Tuning a nanobody against the Fe-S metabolism protein SufE

The target was SufE from Pseudomonadota, a sulfur-transfer protein involved in iron-sulfur cluster assembly. Its site centred on a helical surface formed by Trp20, Leu21, Tyr24, Gln25 and Ile28. Around this lay Asp19, Lys32, the stretch from Asp73 to Ser78, and another from Ser111 to Arg117.

Target sequence: MTEMDNQEEIIETFDLFDDWLQKYQYIIDLGKELPELDKKYKVDKNLLAGCQSQVWLIHEYKDGLLHFYANSDAAIVSGLIALVMTIYSGQTPQYIVETEPDFIELIGLSSHLSQTRSNGLNAMIEKIQSIAQVHLD

Starting nanobody sequence: QVQLQESGGGLVQAGGSLRLSCAASGYTSSIEITGWYRQAPGKEREFVAAINKVGVTDYADSVKGRFTISRDNAKNTVYLQMNSLKPEDTAVYYCAALTDSPDYTFYWGQGTQVTVSS

Residues are numbered sequentially along each chain, without an antibody numbering scheme. Nothing was measured experimentally: all structures and binding effects were computational predictions. Each trial introduced mutations into the best nanobody so far, called the reference, and was judged against it.

Trial 1. E32D sharply reduced predicted binding. In CDR1 of the starting nanobody, Glu32 lay against the target's Tyr24 and Ile76 and formed a salt bridge with its Arg117. With aspartate, no reliable complex was modelled. The charge was the same but the side chain was one methylene shorter, which suggested that reach mattered.

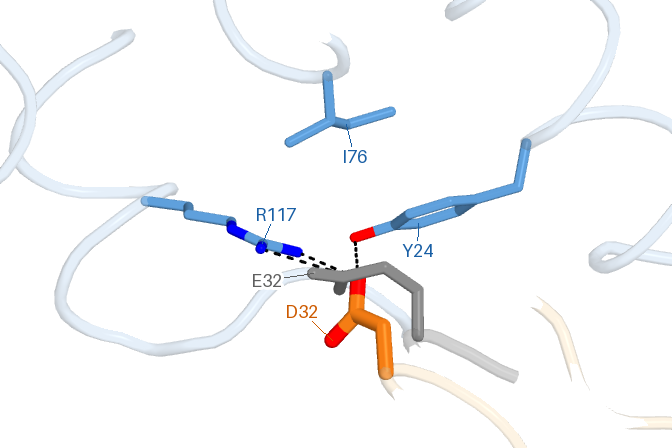
E32D is shown with target Tyr24, Ile76 and Arg117, with the old side chain gray, the new one orange and target residues blue, as in all close-ups. Each close-up shows one of several predicted models, with close polar atoms joined by dashes; the discussion ignores those that don't recur across predictions.

Trial 2. I33W, V56Q and P102E together left predicted binding greatly reduced. The binder's Trp33 kept isoleucine's contacts with target Trp20, Leu21 and Tyr24 and also reached His112. Its Gln56 stayed on target His112 and added a hydrogen bond to the Ser111 backbone, while position 102 remained peripheral. However, binder Glu32 lost target Ile76, and binder Asn52 lost its hydrogen bonds to target Tyr24 and His112. The new contacts may have come at the expense of better ones, though no single mutation could be blamed.

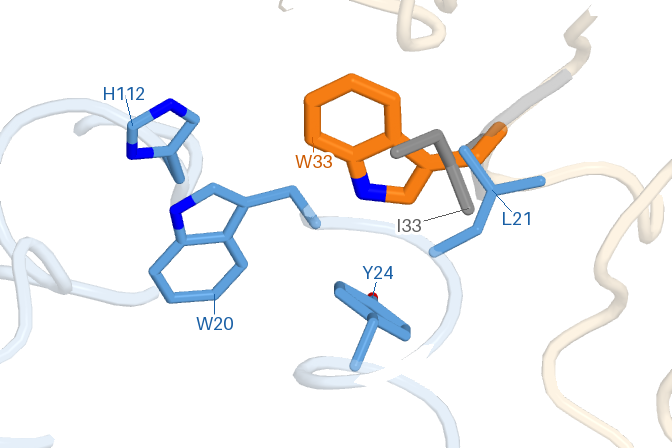
I33W is shown with target Trp20, Leu21, Tyr24 and His112.

Trial 3. With D100I, predicted binding was strongly reduced. Asp100 in the binder's CDR3 had hydrogen-bonded to the backbone of target Ala75 and Ile76, near the start of a helix, and paired with target Arg117. A carboxylate suits the exposed backbone amides typical of such a spot. Isoleucine could supply neither those bonds nor the charge, a likely reason that the variant had no convincing placement.

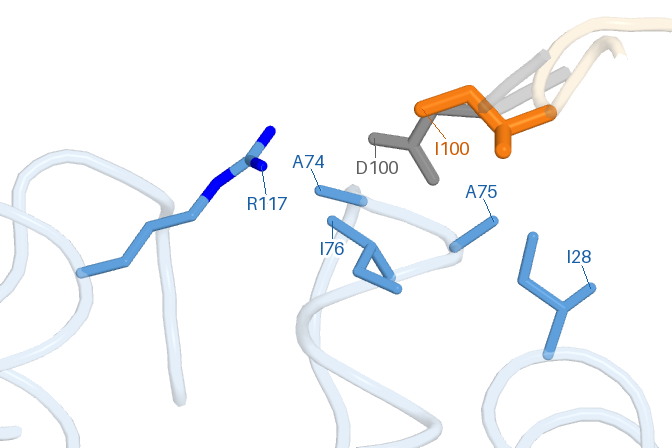
D100I is shown with target Ile28, Ala74, Ala75, Ile76 and Arg117.

Trial 4. Combining D58W, L98M and D100L reduced predicted binding by a wide margin. The binder's Asp58 had hydrogen-bonded to the target's Trp20 backbone, and its Leu98 had rested on target Tyr24, Gln25 and Ile28. No dependable complex emerged. Replacing binder Asp100 with a hydrocarbon could have been enough, as in trial 3, so little was learned about the other mutations.

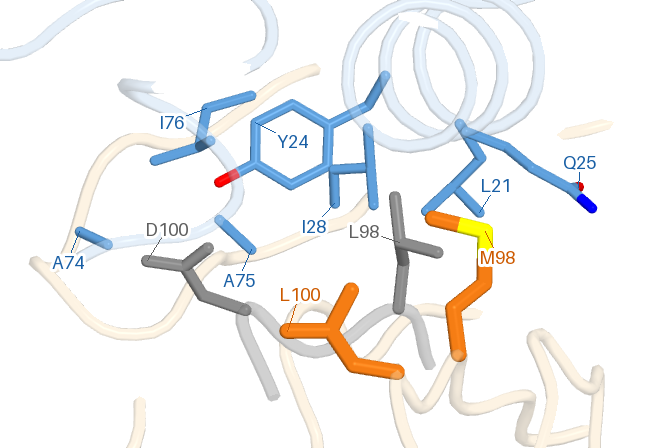
L98M and D100L are shown with target Leu21, Tyr24, Gln25, Ile28, Ala75 and Ile76.

Trial 5. After I33K and T99G, predicted binding was much reduced. The binder's Ile33 had sat against target Trp20, Leu21 and Tyr24, whereas its Thr99 only brushed target Ile28. Lysine brought a charge to a hydrophobic patch, and glycine may have loosened CDR3. Either could explain why the binding mode became uncertain.

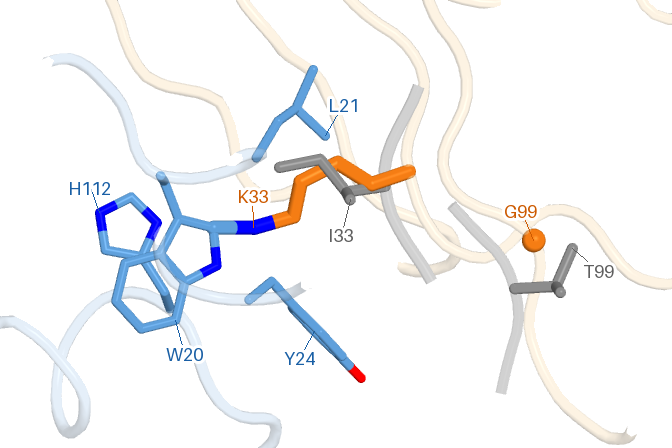
I33K and T99G are shown with target Trp20, Leu21, Tyr24 and His112.

Trial 6. The pair E32S and L98A severely reduced predicted binding. Serine could not reproduce the salt bridge from binder Glu32 to target Arg117, and alanine removed most of the side chain that had covered target Tyr24, Gln25 and Ile28. The variant could not be placed reliably, and the two effects could not be separated.

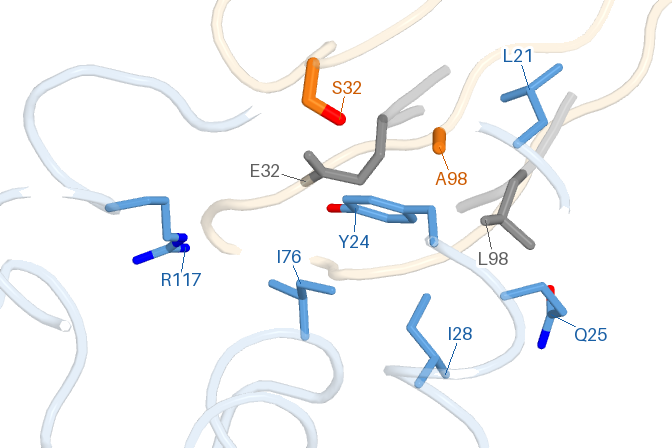
L98A and E32S are shown with target Leu21, Tyr24, Gln25, Ile28, Ile76 and Arg117.

Trial 7. When E32W was combined with D58I, predicted binding was markedly reduced. The mutations removed the binder's acids facing target Arg117 and the Trp20 backbone, and no trustworthy complex was obtained. Hydrophobic bulk apparently could not replace these polar interactions, although neither mutation was tested alone.

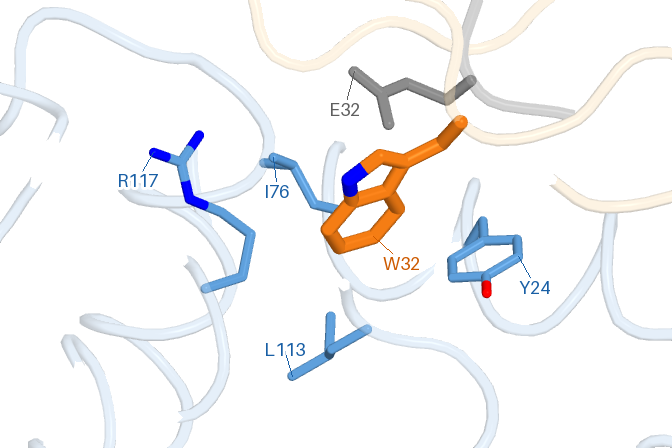
E32W is shown with target Tyr24, Ile76, Leu113 and Arg117.

Trial 8. L98V improved predicted binding. Where the binder's leucine had contacted target Tyr24, Gln25 and Ile28, valine lay against Leu21 and Tyr24. The shorter side chain remained hydrophobic and may have let CDR3 settle more comfortably against the helix. This variant became the reference, although its Asp100 no longer held a steady salt bridge with target Arg117.

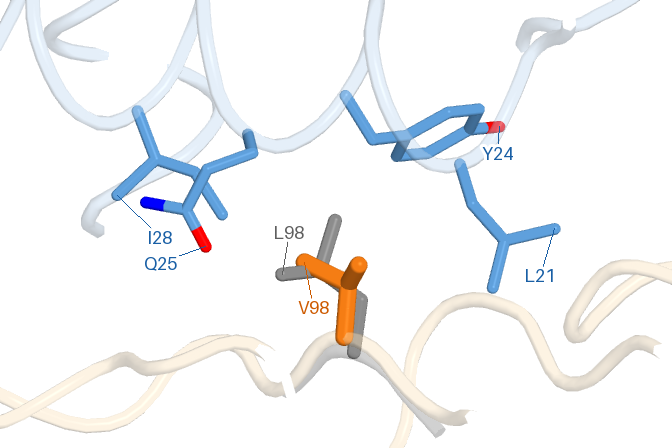
L98V is shown with target Leu21, Tyr24, Gln25 and Ile28.

Trial 9. G35M left predicted binding sharply reduced. The binder's Gly35 had only grazed target Leu21, but methionine contacted target His112 and the nanobody shifted. Binder Ile33 lost target Trp20 and Leu21, and binder Glu32 lost target Tyr24. New contacts elsewhere, including the salt bridge from binder Asp100 to target Arg117, did not compensate. There was probably too little room here for a large side chain.

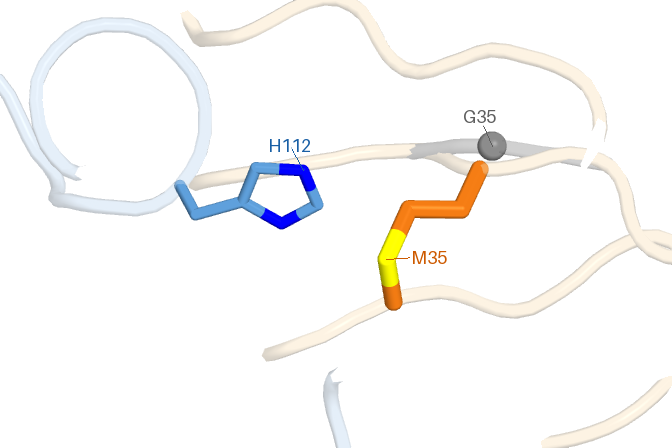
G35M is shown with target His112, with the old binder superimposed on the new pose.

Trial 10. E32D, now in the Val98 background, again greatly reduced predicted binding. The reference's Glu32 still touched target Tyr24 and Ile76 and paired with Arg117, while aspartate gave no credible complex. The repeat supported the inference that this position needed length as well as charge.

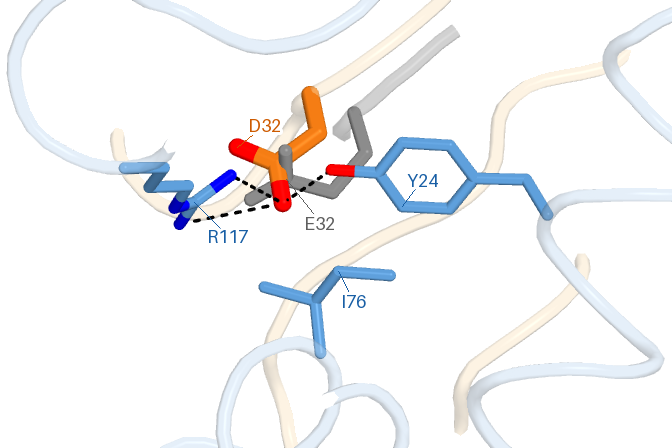
E32D is shown with target Tyr24, Ile76 and Arg117.

Trial 11. With G35F, D100Y and Y104H, predicted binding was heavily reduced. In the reference, Asp100 bonded to the backbone of target Ala75 and Ile76, and Tyr104 lay against target Ile28, Asp29, Lys32 and Ala75. The variant had no well-defined position on SufE. Bulk at binder position 35 and loss of Asp100 both echoed earlier trials, leaving the histidine's effect unknown.

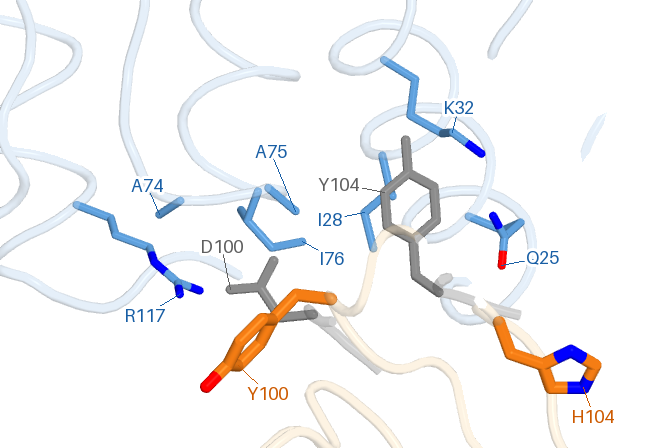
D100Y and Y104H are shown with target Gln25, Ile28, Lys32, Ala75, Ile76 and Arg117, with the variant superimposed on the reference pose.

Trial 12. N52Y reduced predicted binding substantially. Asn52 in the binder's CDR2 had linked target Tyr24 and the His112 backbone through hydrogen bonds. Tyrosine can also hydrogen-bond, but its ring was probably too large for the space that the small amide had occupied. No reliable arrangement of the two proteins was found.

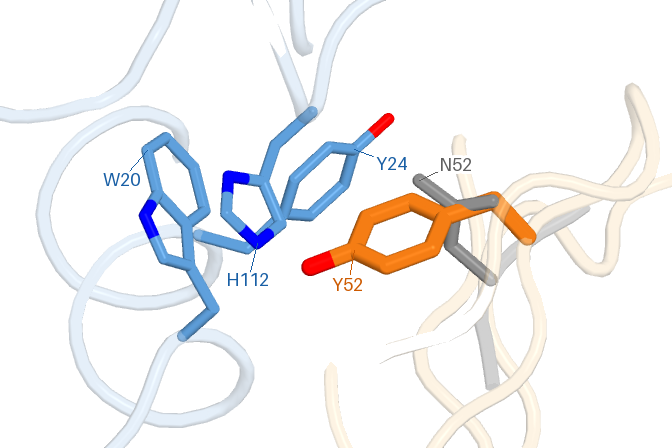
N52Y is shown with target Trp20, Tyr24 and His112.

Trial 13. A97E, V98I and Y104W jointly reduced predicted binding. The binder's Ile98 retained target Leu21 and Tyr24 and added Gln25. Its Glu97 made no lasting contact where alanine had skimmed target Leu21, and its Trp104 lost tyrosine's contacts with target Ile28, Asp29, Lys32 and Ala75. That loss may have contributed, as may a charge near the hydrophobic patch, but neither was isolated.

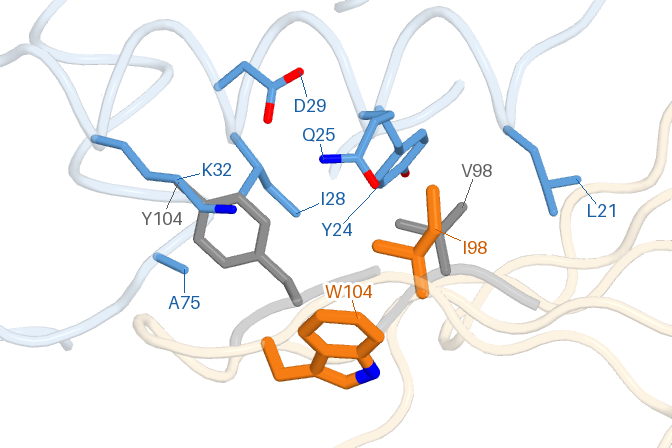
V98I and Y104W are shown with target Leu21, Tyr24, Gln25, Ile28, Asp29, Lys32 and Ala75.

Trial 14. For E32S with F106Y, predicted binding was strongly reduced. The binder's Ser32 still touched target Tyr24 but lost Ile76 and the Arg117 salt bridge. Its Tyr106 kept only target Gln25, whereas phenylalanine had also covered Leu21 and Gln22. Binder Asp100 paired with target Arg117, but this apparently could not offset the combined losses.

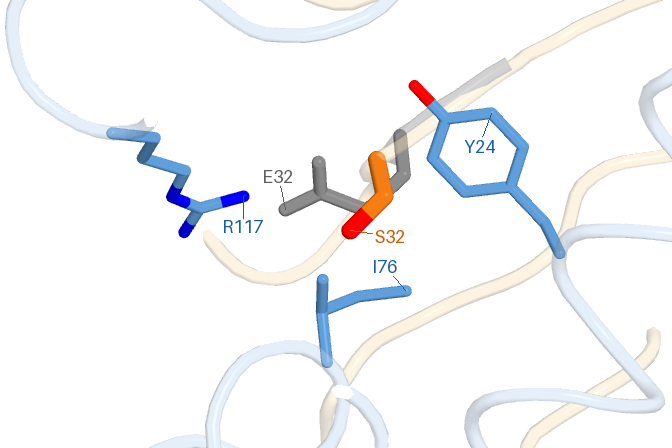
E32S is shown with target Tyr24, Ile76 and Arg117.

Trial 15. Together, D58E and T105S improved predicted binding. In this reference, Asp58 and Thr105 made only glancing contact with SufE. The longer Glu58 lay against target Asp19 and Trp20 and hydrogen-bonded to the Trp20 backbone, while the smaller Ser105 bonded to target Gln25 and touched Ile28. The binder's Asp100 also regained target Arg117, and its Pro102 backbone bonded to target Lys32, which its Tyr104 released. Better-placed polar groups plausibly explained the gain, though credit belonged to the pair. Both mutations entered the reference.

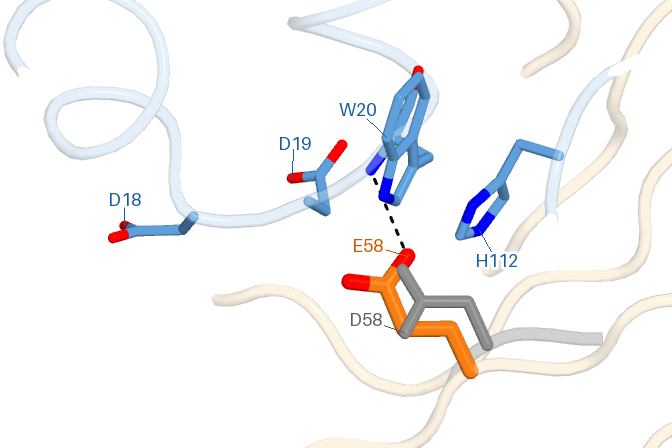
D58E is shown with target Asp18, Asp19, Trp20 and His112.

Trial 16. S101G reduced predicted binding. The binder's Ser101 had been only loosely near target Ile28 and Ala75, and glycine stayed marginally near Ala75. Next door, the hydrogen bond from the binder's Pro102 backbone to target Lys32 disappeared. Glycine's flexibility may have unsettled the loop, suggesting that a residue with little direct contact could still matter.

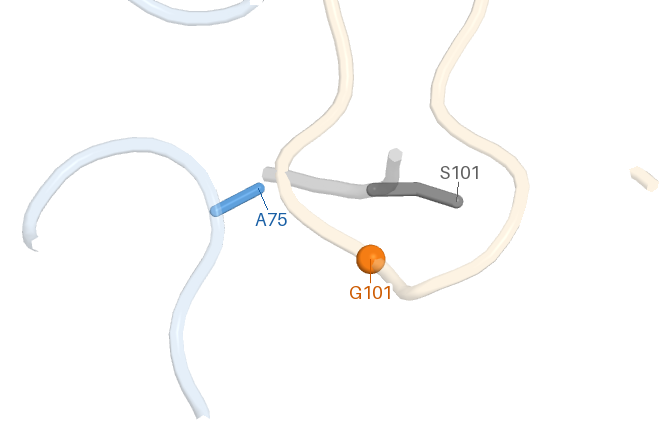
S101G is shown with target Ala75.

Trial 17. E32D plus D100E left predicted binding far reduced. These mutations swapped the lengths of the two binder acids that paired with target Arg117, and no dependable complex resulted despite the conserved charge. Because E32D alone had already had this effect, the trial could not show whether glutamate was tolerated at position 100.

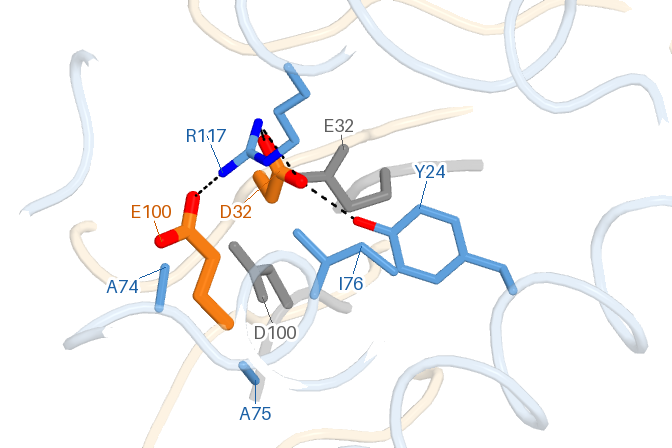
D100E and E32D are shown with target Tyr24, Ala74, Ala75, Ile76 and Arg117.

Trial 18. With T99V, P102F and Y104D, predicted binding was improved. The binder's Phe102 spread across target Asp73, Ala74, Ala75 and Ser78, and the backbone of its Asp103 took over proline's hydrogen bond to target Lys32. Binder Val99, like threonine, only brushed target Ile28, and position 104 had no steady contact before or after. The aromatic packing was the most visible explanation, but it was not tested alone. All three mutations were kept.

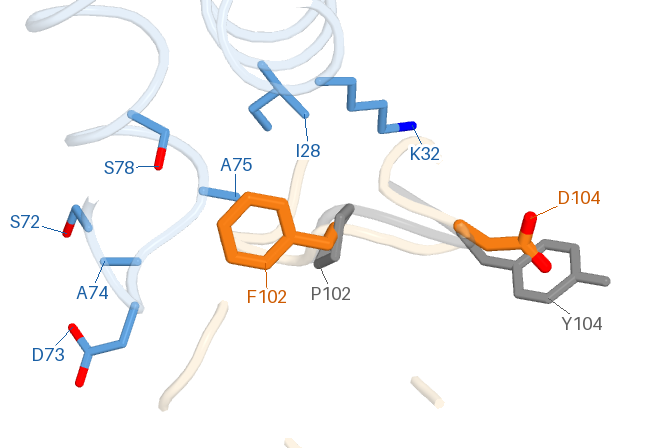
P102F and Y104D are shown with target Ile28, Lys32, Ser72, Asp73, Ala74, Ala75 and Ser78.

The best design overall came from trial 18 and carried D58E, L98V, T99V, P102F, Y104D and T105S. Its predicted binding was greatly improved over the start, and its interface was modelled with confidence.

Final nanobody sequence: QVQLQESGGGLVQAGGSLRLSCAASGYTSSIEITGWYRQAPGKEREFVAAINKVGVTEYADSVKGRFTISRDNAKNTVYLQMNSLKPEDTAVYYCAAVVDSFDDSFYWGQGTQVTVSS

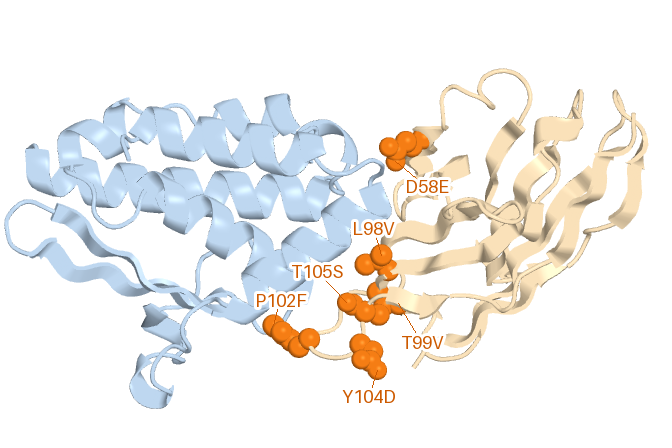
The final complex is shown with the target in pale blue, the binder in pale orange and side chains that differ from the start as orange spheres.

Against SufE, the predictions favored a compact hydrophobic centre surrounded by precisely placed polar groups. The binder's Ile33, Val98 and Phe106 covered the target helix around Leu21 and Tyr24, with valine preferred to leucine at position 98. The clearest polar preferences were a long acid at binder position 32 for target Arg117, aspartate at 100 for the target's Ala75 and Ile76 backbone, and a small amide at 52 for its His112 backbone. The framework's Tyr37 and Phe47 met target Asp19 in both the starting and final designs.

Toward the edges, the predictions favored combinations that placed binder Glu58 at target Trp20, binder Ser105 at target Gln25, and an aromatic ring at binder position 102 over the target's Asp73 to Ser78 stretch. They argued against shortening the binder's Glu32, making its Asp100 hydrophobic, adding bulk at positions 35 or 52, and introducing glycine at 101. Added contacts were a poor bargain when the existing ones were disturbed.